One arginine stood out on the target, a YchJ-like middle NTF2-like domain-containing protein from Corynebacterium. It lay on a strand where both chains of the starting antibody Fv met it, with a salt bridge, backbone hydrogen bonds and nonpolar packing.

Target: MSNQVTACPCMTSLPFHECCQPLINFSKIAPTATALMRSRFTAFAIGNPQYLAATWHPLTRPTDLELDPALVWTRLIVHDSTQGGLLDTEGTVDFTACYEFEGSRGKHHERSHFTRVEGLWTYVNGIVT

Starting Fv: VH: QVQLVQSGAEVKKPGSSVKVSCKASGYTFTLYDIHWVRQAPGQGLEWMGEIMPGNGDTDYNQRFKGRVTITADESTSTAYMELSSLRSEDTAVYYCARDDDTISFYLEIWGQGTLVTVSS VL: DIVMTQTPLSLSVTPGQPASISCRSSQSLVFRDGKQRLHWYLQKPGQSPQLLIYEASKRFSGVPDRFSGSGSGTDFTLKISRVEAEDVGVYYCMQDKSLPVTFGQGTKLEIK

Computed backbone of the complex, before any changes:
Amino acid sequence: MSNQVTACPCMTSLPFHECCQPLINFSKIAPTATALMRSRFTAFAIGNPQYLAATWHPLTRPTDLELDPALVWTRLIVHDSTQGGLLDTEGTVDFTACYEFEGSRGKHHERSHFTRVEGLWTYVNGIVT
Amino acid sequence: QVQLVQSGAEVKKPGSSVKVSCKASGYTFTLYDIHWVRQAPGQGLEWMGEIMPGNGDTDYNQRFKGRVTITADESTSTAYMELSSLRSEDTAVYYCARDDDTISFYLEIWGQGTLVTVSS
Amino acid sequence: DIVMTQTPLSLSVTPGQPASISCRSSQSLVFRDGKQRLHWYLQKPGQSPQLLIYEASKRFSGVPDRFSGSGSGTDFTLKISRVEAEDVGVYYCMQDKSLPVTFGQGTKLEIK
């Protein structure tokens, strides 16, 4: 991460402090499933497991979430979504997250499913391809 | 139909710069990386670098050591490669290529190539 | 950088006969997802390179079934079961496991 770049890791072209930081620090809630997904990618990229646990659906949340420090998330590409808007109770987001691991590059492609729990968007699970 | 169409051949003097364009059509420009590969006459393929058009991030082959600049213009779906401080050994055909969409980084679609000749 | 070494560098084949091209990498090309990050390209005379085989053994769309790829780790092979006149050109292996992306030196296939 460059000292001169404050762009949000989630690739919205907004500064981190105007994009994902307010979500990750719990000052604001994600209004849409896509906003939640972007904020969760950012939490993976900066290493914030507390935010990931808090935004995971209770029925699918891992009991012991540990992030791999060797896994460096480098970019996010959001391809498409279905539902997940302000008035919806569920939605999907289709994305590719790029990463580096031990000097090699990889892509993680997933169609993730999201639902509201007590009005808040949460990550449920996804189909990885 | 997915296509990459490159700008025409150029003749340049040593010490100058060249900027080759690569216009993409038939797909969503920001979803795939654009790579640049060159081939000197009678020689093999050499990867120069890549750009992620969605955010402008780039990776360069260190062999070119700051002489190459790769950019993209989303509004025209066009990528550019600029090579500065040209030398006679930079005479080559320059290709743009698009990678695969989700799984791997192999170069699936290639432009037609742009001959750049560097001579006095 | 991962070095890609092809053998032979030149090959003359009678039409209808098989051809085999080897590619060896200086490091394993197996990624953490189990995929082989090795691909094969053909550059016909006067044309851009075109993808033939991806992930060591998968034929790209429209590639004739006389082309096949095999191998894993550091040793890979491209085979043409019956060479045809249209197969003339230079064959390259390429790795995309690590930056910079690197190619083999090429194997020129000619018809006797």
């Amino acid at each position: 991460m460059s000292n001169q770049v404050t762009a949000c890791p989630c690739m919205t072209s907004l500064p981190f402090h105007e994009c994902c930081q307010p979500l990750i620090n719990f000052s604001k809630i994600a209004p849409t499933a896509t906003a939640l997904m972007r904020s969760r990618f950012t939490a993976f990229a900066i290493g914030n497991p507390q935010y990931l646990a808090a935004t995971w659906h209770p029925l699918t949340r891992p009991t012991d979430l540990e992030l791999d420090p060797a896994l460096v998330w480098t970019r996010l590409i959001v391809h498409d979504s279905t539902q997940g808007g302000l008035l919806d109770t569920e939605g999907t987001v289709d994305f590719t997250a790029c990463y580096e691991f031990e000097g090699s590059r990889g892509k993680h492609h997933e169609r993730s499913h999201f639902t509201r729990v007590e009005g808040l968007w949460t990550y449920v699970n996804g189909i990885v391809t | 139909q997915v296509q990459l169409v490159q700008s025409g051949a150029e003749v340049k003097k040593p010490g100058s710069s060249v900027k080759v364009s690569c216009k993409a059509s038939g797909y969503t420009f920001t979803l795939y990386d654009i790579h640049w590969v060159r081939q000197a006459p009678g020689q093999g393929l050499e990867w120069m670098g890549e750009i992620m058009p969605g955010n402008g991030d780039t990776d360069y082959n260190q062999r070119f050591k700051g002489r190459v600049t790769i950019t993209a213009d989303e509004s025209t779906s066009t990528a550019y490669m600029e090579l500065s401080s040209l030398r006679s050994e930079d005479t080559a055909v320059y290709y743009c290529a698009r990678d695969d969409d989700t799984i791997s980084f192999y170069l699936e679609i290639w432009g037609q190539g742009t001959l750049v000749t560097v001579s006095s | 950088d991962i070095v890609m070494t092809q053998t032979p560098l030149s090959l003359s084949v009678t039409p209808g006969q098989p051809a085999s091209i080897s590619c060896r990498s200086s490091q394993s090309l197996v990624f953490r997802d189990g995929k082989q990050r090795l691909h094969w390209y053909l550059q016909k005379p006067g044309q851009s390179p075109q993808l033939l085989i991806y992930e060591a053994s998968k034929r790209f769309s429209g590639v004739p079934d006389r082309f096949s790829g095999s191998g894993s780790g550091t040793d890979f092979t491209l085979k043409i079961s019956r060479v045809e006149a249209e197969d003339v050109g230079v064959y390259y292996c390429m790795q995309d496991k690590s930056l910079p992306v690197t190619f083999g030196q090429g194997t020129k296939l000619e018809i006797k």

All structures and effects on binding here were computational calls from a model's assessment of the interface, not measurements. HC and LC mark the antibody's heavy and light chains, each numbered sequentially rather than by an antibody scheme.

The arginine, target R105, paired with HC E50. Target R75 and K107 also began with acidic partners, HC D33 and HC D99 respectively.

The first mutant combined HC D101N in CDR-H3 with LC S98V in CDR-L3. The aspartate had only grazed target H79, T96 and K107, and the serine target G103 and S104. When it came to this pair, predicted binding got better, and the mutant became the current lead. HC N101 made a backbone hydrogen bond to target T96, and LC V98 packed against target S104. Either closer contact could have helped, but their effects were not separated.

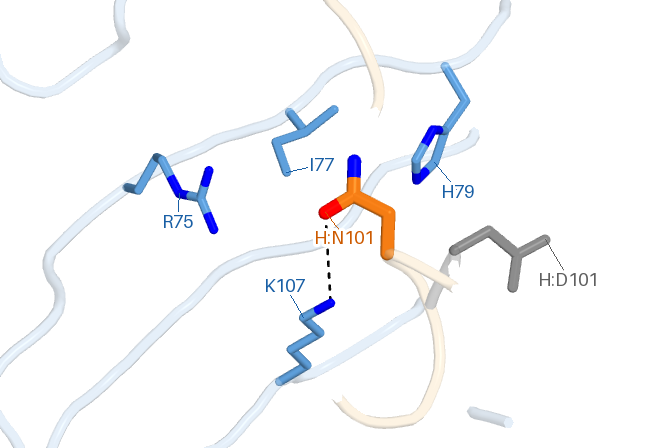
HC D101N with target R75, I77, H79 and K107, showing the old side chain in gray, the new one in orange and target residues in blue. In every panel, a dashed line is a polar contact in that particular model; the text counts only contacts that most of the models share.

HC M52F replaced a CDR-H2 methionine that lay against target R75. The mutant looked like a large improvement in predicted binding and was carried forward. The phenylalanine kept that contact and also reached target M11. A flat, rigid ring probably made a better surface for the arginine than a flexible methionine did.

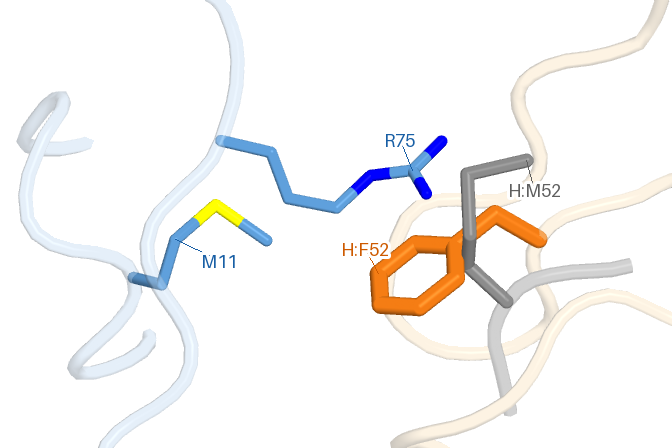
HC M52F beside target M11 and R75.

HC G56D changed a CDR-H2 glycine that had no consistent contact with the target. The substitution left predicted binding about unchanged and was not kept. The aspartate found no partner either, so its charge apparently went unused despite the basic site.

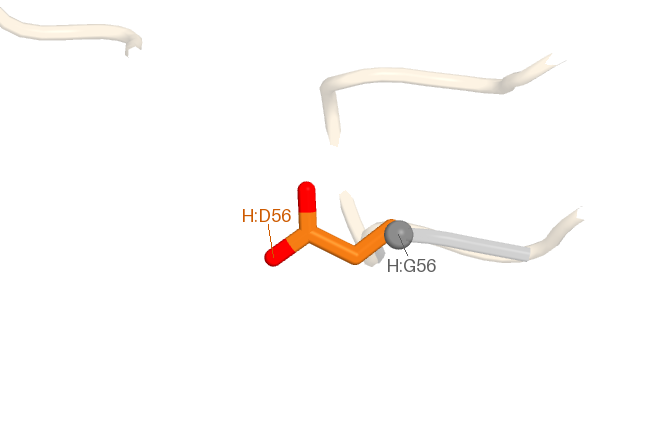
HC G56D, with no target residue near enough to draw.

LC F31V removed a CDR-L1 ring that rested on target Y99, S104, R105 and G106. Computed binding stayed about where it was, and the current lead stood. The valine only brushed target R105, but LC D96 gained a backbone hydrogen bond to that arginine and LC V98 packed against target S104. These CDR-L3 contacts may have offset the loss.

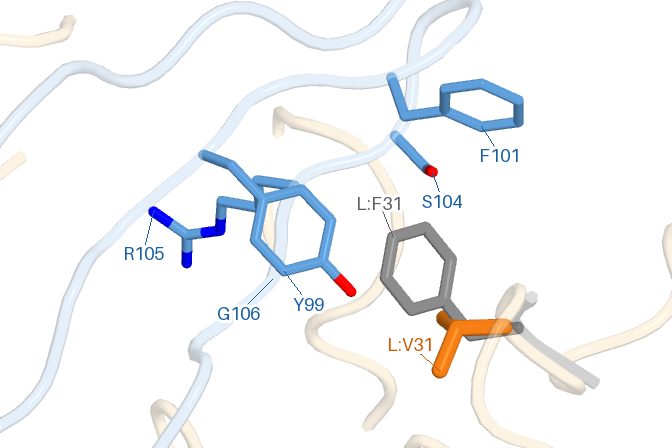
LC F31V with target Y99, F101, S104, R105 and G106.

HC D100W/LC R37Y altered two hydrogen-bonding residues. The CDR-H3 aspartate had a backbone hydrogen bond to target K107, and the CDR-L1 arginine bonded to the backbone of target R105. In the prediction this looked like a large step backward, and it was dropped. The tryptophan held no stable contact, and the tyrosine merely skimmed target R105 through K107. HC T102 also shifted from target H109 to H79, and LC R32 left target L71. Losing two bonds to one strand was the likely cost, though neither substitution could be blamed alone.

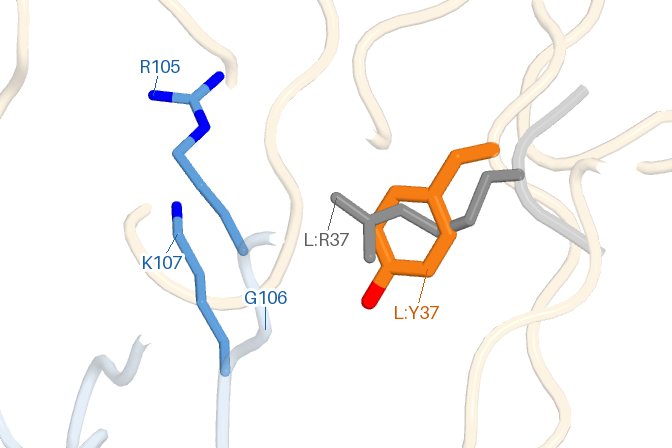
LC R37Y alongside target R105, G106 and K107.

HC I103K/LC F31V replaced a CDR-H3 isoleucine packed against target H109 and again removed the ring covering target Y99 and S104 through G106. The pair left modelled binding essentially unchanged and was set aside. The lysine made only glancing contact with target K107, as did the valine with target R105, and HC T102 lost its backbone bond to target T96. Compensation may have come from HC D99 pairing with target K107, LC D96 bonding to target R105 and HC T102 meeting target H79.

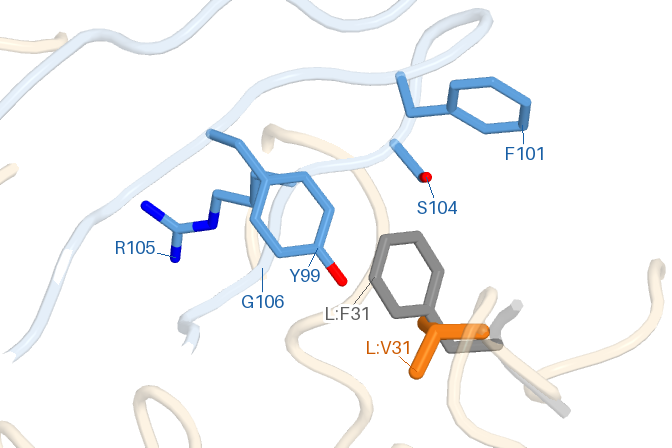
LC F31V in the double mutant, with target Y99, F101 and S104 through G106.

HC N101L exchanged the CDR-H3 asparagine, which sat against target I77 in the current lead, for a nonpolar residue of similar size. Here predicted binding held roughly level, so the asparagine stayed. The leucine packed against target H79 instead, while HC T102 lost its bond to target T96 and HC I103 lost target H109. The new packing seemed to do no more than balance those losses.

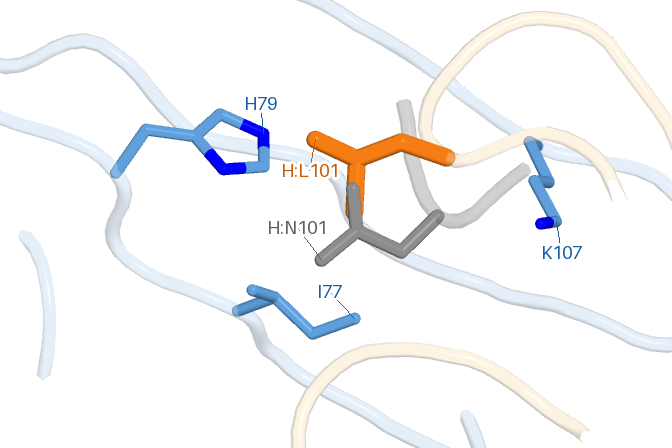
HC N101L near target I77, H79 and K107.

HC D99E lengthened a CDR-H3 acid by one methylene. Although paired with target K107 at the start, the aspartate had no dependable contact in the current lead. The mutant looked like an improvement in computed binding and took over as the current lead. The glutamate formed a salt bridge with target K107, LC R32 gained a hydrogen bond to target Y99, and the positive charge of LC R37 no longer sat close to target R105. The extra reach probably made the lysine easier to hold.

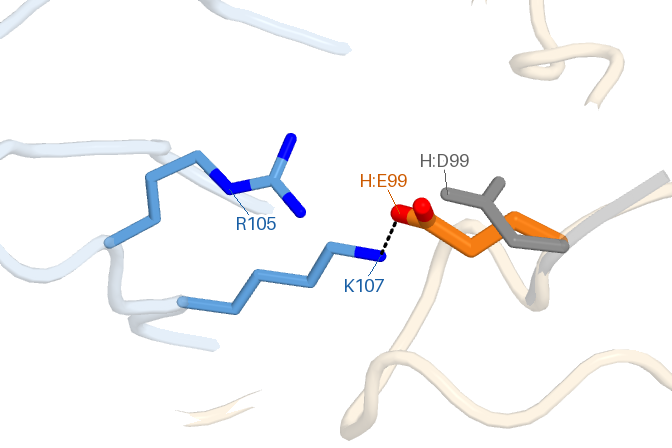
HC D99E with target R105 and K107.

HC T102R changed a CDR-H3 threonine that packed against target H109 and had a backbone hydrogen bond to target T96. It left predicted binding much the same and was not adopted. The arginine kept the backbone bond, traded target H109 for H79 and formed a salt bridge with target D94. The cost of desolvating and ordering a long charged side chain may have cancelled that gain.

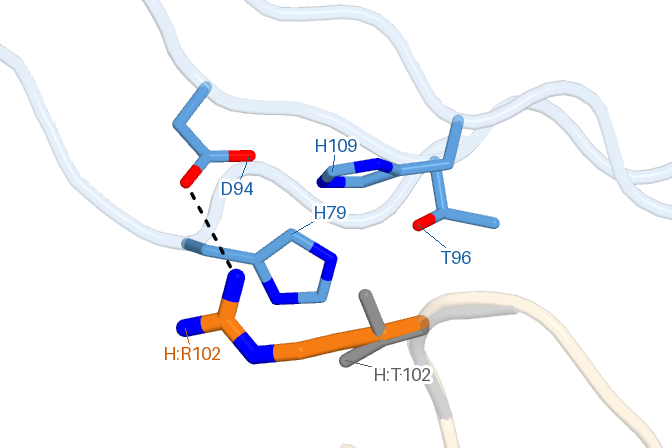
HC T102R among target H79, D94, T96 and H109.

HC N101H replaced the asparagine, which now both touched target I77 and made a backbone hydrogen bond to target T96. With histidine there, predicted binding got worse, and the current lead was retained. The ring packed against target I77 and H79 without the hydrogen bond. HC F52 lost target I77, HC N55 lost target M11, and LC R32 lost its bond to target Y99. Since leucine had been tolerated earlier, the ring's disturbance of neighboring contacts seemed a likelier cause than a strict need for asparagine.

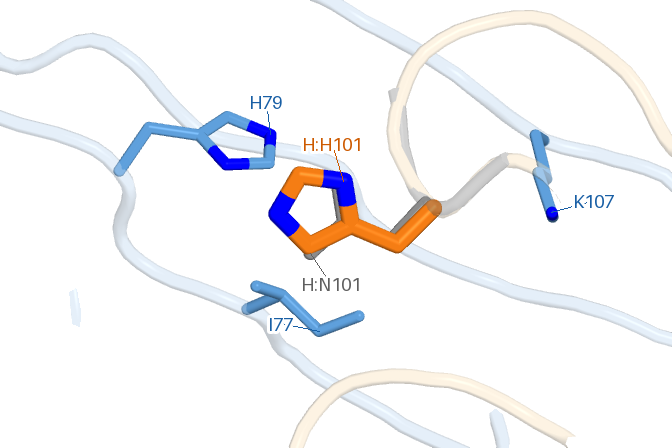
HC N101H near target I77, H79 and K107.

HC F52Y/LC R37L added a hydroxyl to the ring lying on target R75 and I77, and removed the arginine bonded to the backbone of target R105. The mutant looked like a step backward in modelled binding and was discarded. The tyrosine packed against target M11 and R75, while the leucine hardly reached target R105. Hydrogen bonds from LC R32 to target Y99 and from LC K97 to target S104 also disappeared. A leucine side chain cannot donate a hydrogen bond, a plausible cause that this pair alone could not establish.

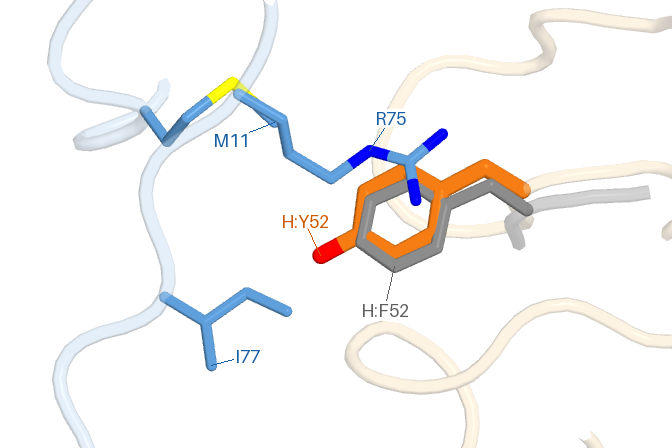
HC F52Y in the double mutant, with target M11, R75 and I77.

HC F52I put a branched aliphatic side chain in place of the same ring over target R75 and I77. It weakened predicted binding and was not kept. The isoleucine held only target R75, and LC R32 lost target L71 and Y99, although HC T30 gained a backbone bond to target R75. As with methionine, hydrophobicity without a flat face appeared to serve this position less well.

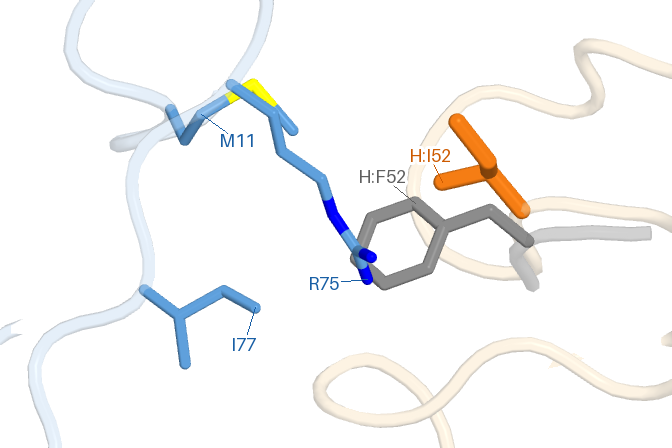
HC F52I beside target M11, R75 and I77.

LC D33W replaced a CDR-L1 aspartate in marginal contact with target Y99 and K107. Expected binding stayed about where it was, as did the current lead. The tryptophan found no lasting contact, so its bulk apparently added nothing. Nearby, LC F31 picked up target F101, and LC R32 shifted its packing from target L71 to Y99.

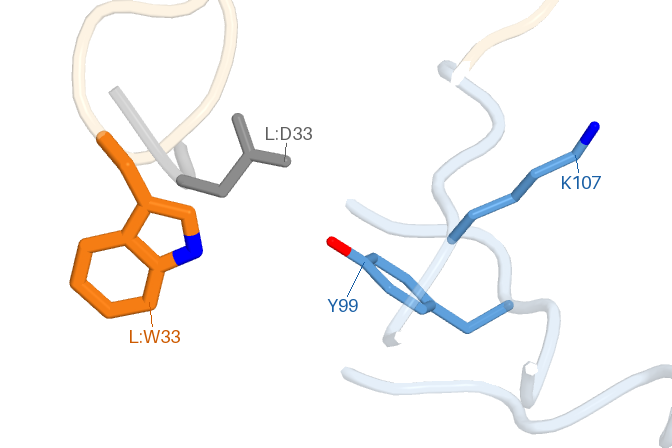
LC D33W with target Y99 and K107.

HC L31F/HC T102R changed a CDR-H1 leucine resting on target I77, along with the threonine that engaged target T96 and H109. Honestly, the mutant looked like a wash in the prediction, and neither substitution was kept. The phenylalanine still met target I77, and the arginine again contacted target H79, D94 and T96. Since the arginine had been neutral alone, the larger ring probably offered little over leucine.

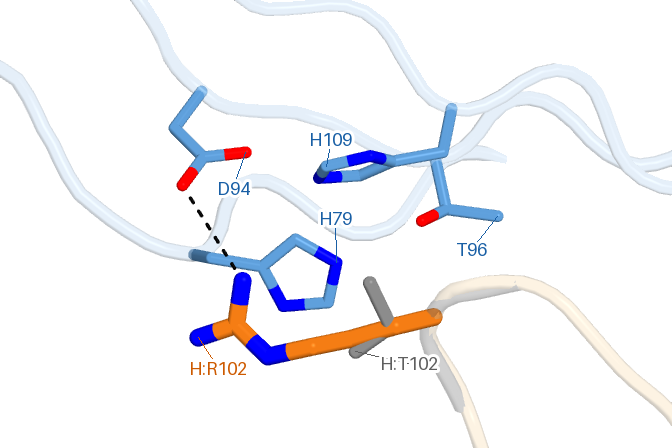
HC T102R in the double mutant, with target H79, D94, T96 and H109.

HC F52Y was made alone, at the ring contacting target R75 and I77. It left computed binding about unchanged, and phenylalanine was retained. The tyrosine kept target R75 but not I77, and HC N55 lost target M11. This fitted a preference for an aromatic ring, and suggested that LC R37L, alone or in combination, had caused the earlier pair's decline.

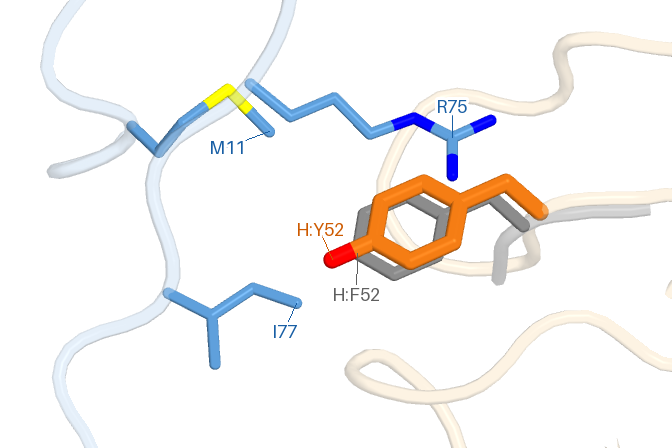
HC F52Y beside target M11, R75 and I77.

HC S104R replaced a CDR-H3 serine that had a backbone hydrogen bond to target K107. For this substitution, predicted binding got worse, and the serine stayed. The backbone bond survived, but LC K97 traded its hydrogen bond to target S104 for packing, and LC R37 came close to the like charge of target R105, even as LC D96 gained a bond there. More positive charge may have been unwelcome along this basic strand, though the contacts gave no clear explanation.

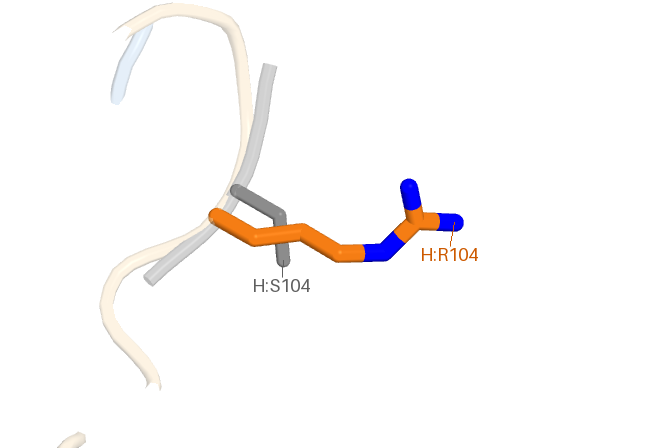
HC S104R, with no target residue near enough to draw.

LC D33S shortened the CDR-L1 aspartate at the fringe of target Y99 and K107. The mutant looked like a wash for predicted binding and was not carried forward. The serine had no regular contact, and LC F31 and LC R32 rearranged just as they had with tryptophan. The position seemed indifferent to both size and loss of charge.

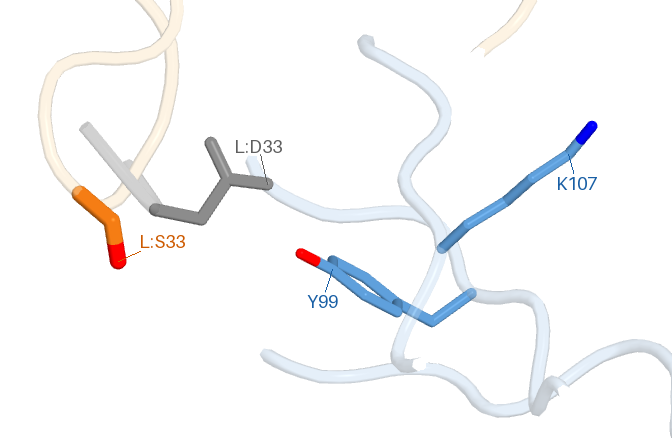
LC D33S with target Y99 and K107.

The best design of the series carried HC M52F/D99E/D101N and LC S98V. It was predicted to bind far better than the start, with a confidently modelled interface.

Its sequence: VH: QVQLVQSGAEVKKPGSSVKVSCKASGYTFTLYDIHWVRQAPGQGLEWMGEIFPGNGDTDYNQRFKGRVTITADESTSTAYMELSSLRSEDTAVYYCAREDNTISFYLEIWGQGTLVTVSS VL: DIVMTQTPLSLSVTPGQPASISCRSSQSLVFRDGKQRLHWYLQKPGQSPQLLIYEASKRFSGVPDRFSGSGSGTDFTLKISRVEAEDVGVYYCMQDKVLPVTFGQGTKLEIK

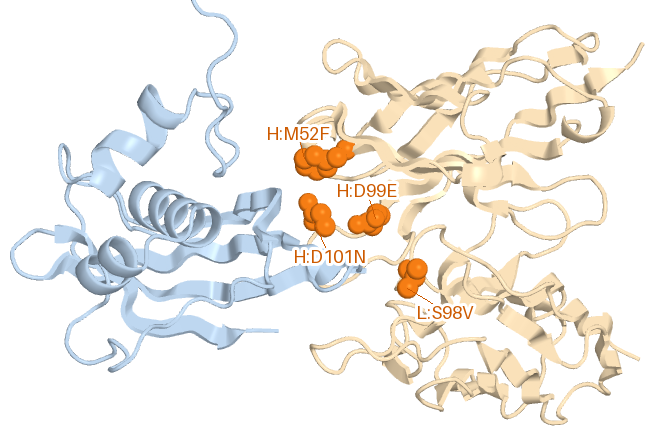
The whole final complex, with the target in pale blue, the antibody in pale orange and side chains that differ from the start as orange spheres.

Overall, the predictions favored an acid for each basic residue on the target's strands: HC D33 for target R75, HC E50 for target R105, and the longer glutamate at HC 99 for target K107. The first two pairs were present in the models but never varied. The clearest single preference was for an aromatic ring at HC 52 against target R75, with phenylalanine or tyrosine ahead of methionine or isoleucine.

The favored interface also kept its backbone hydrogen bonds, from HC D100 and HC S104 to target K107 and from HC N101 and HC T102 to target T96. LC R37 bonded to the backbone of target R105, while HC F105 and LC L99 packed against that residue. HC 31, 56, 102 and 103 and LC 31 and 33 accepted the substitutions tried without predicted gain. The predictions argued against histidine at HC 101, arginine at HC 104, and mutants that gave up the hydrogen bonds of LC R37 or HC D100 for hydrophobic bulk.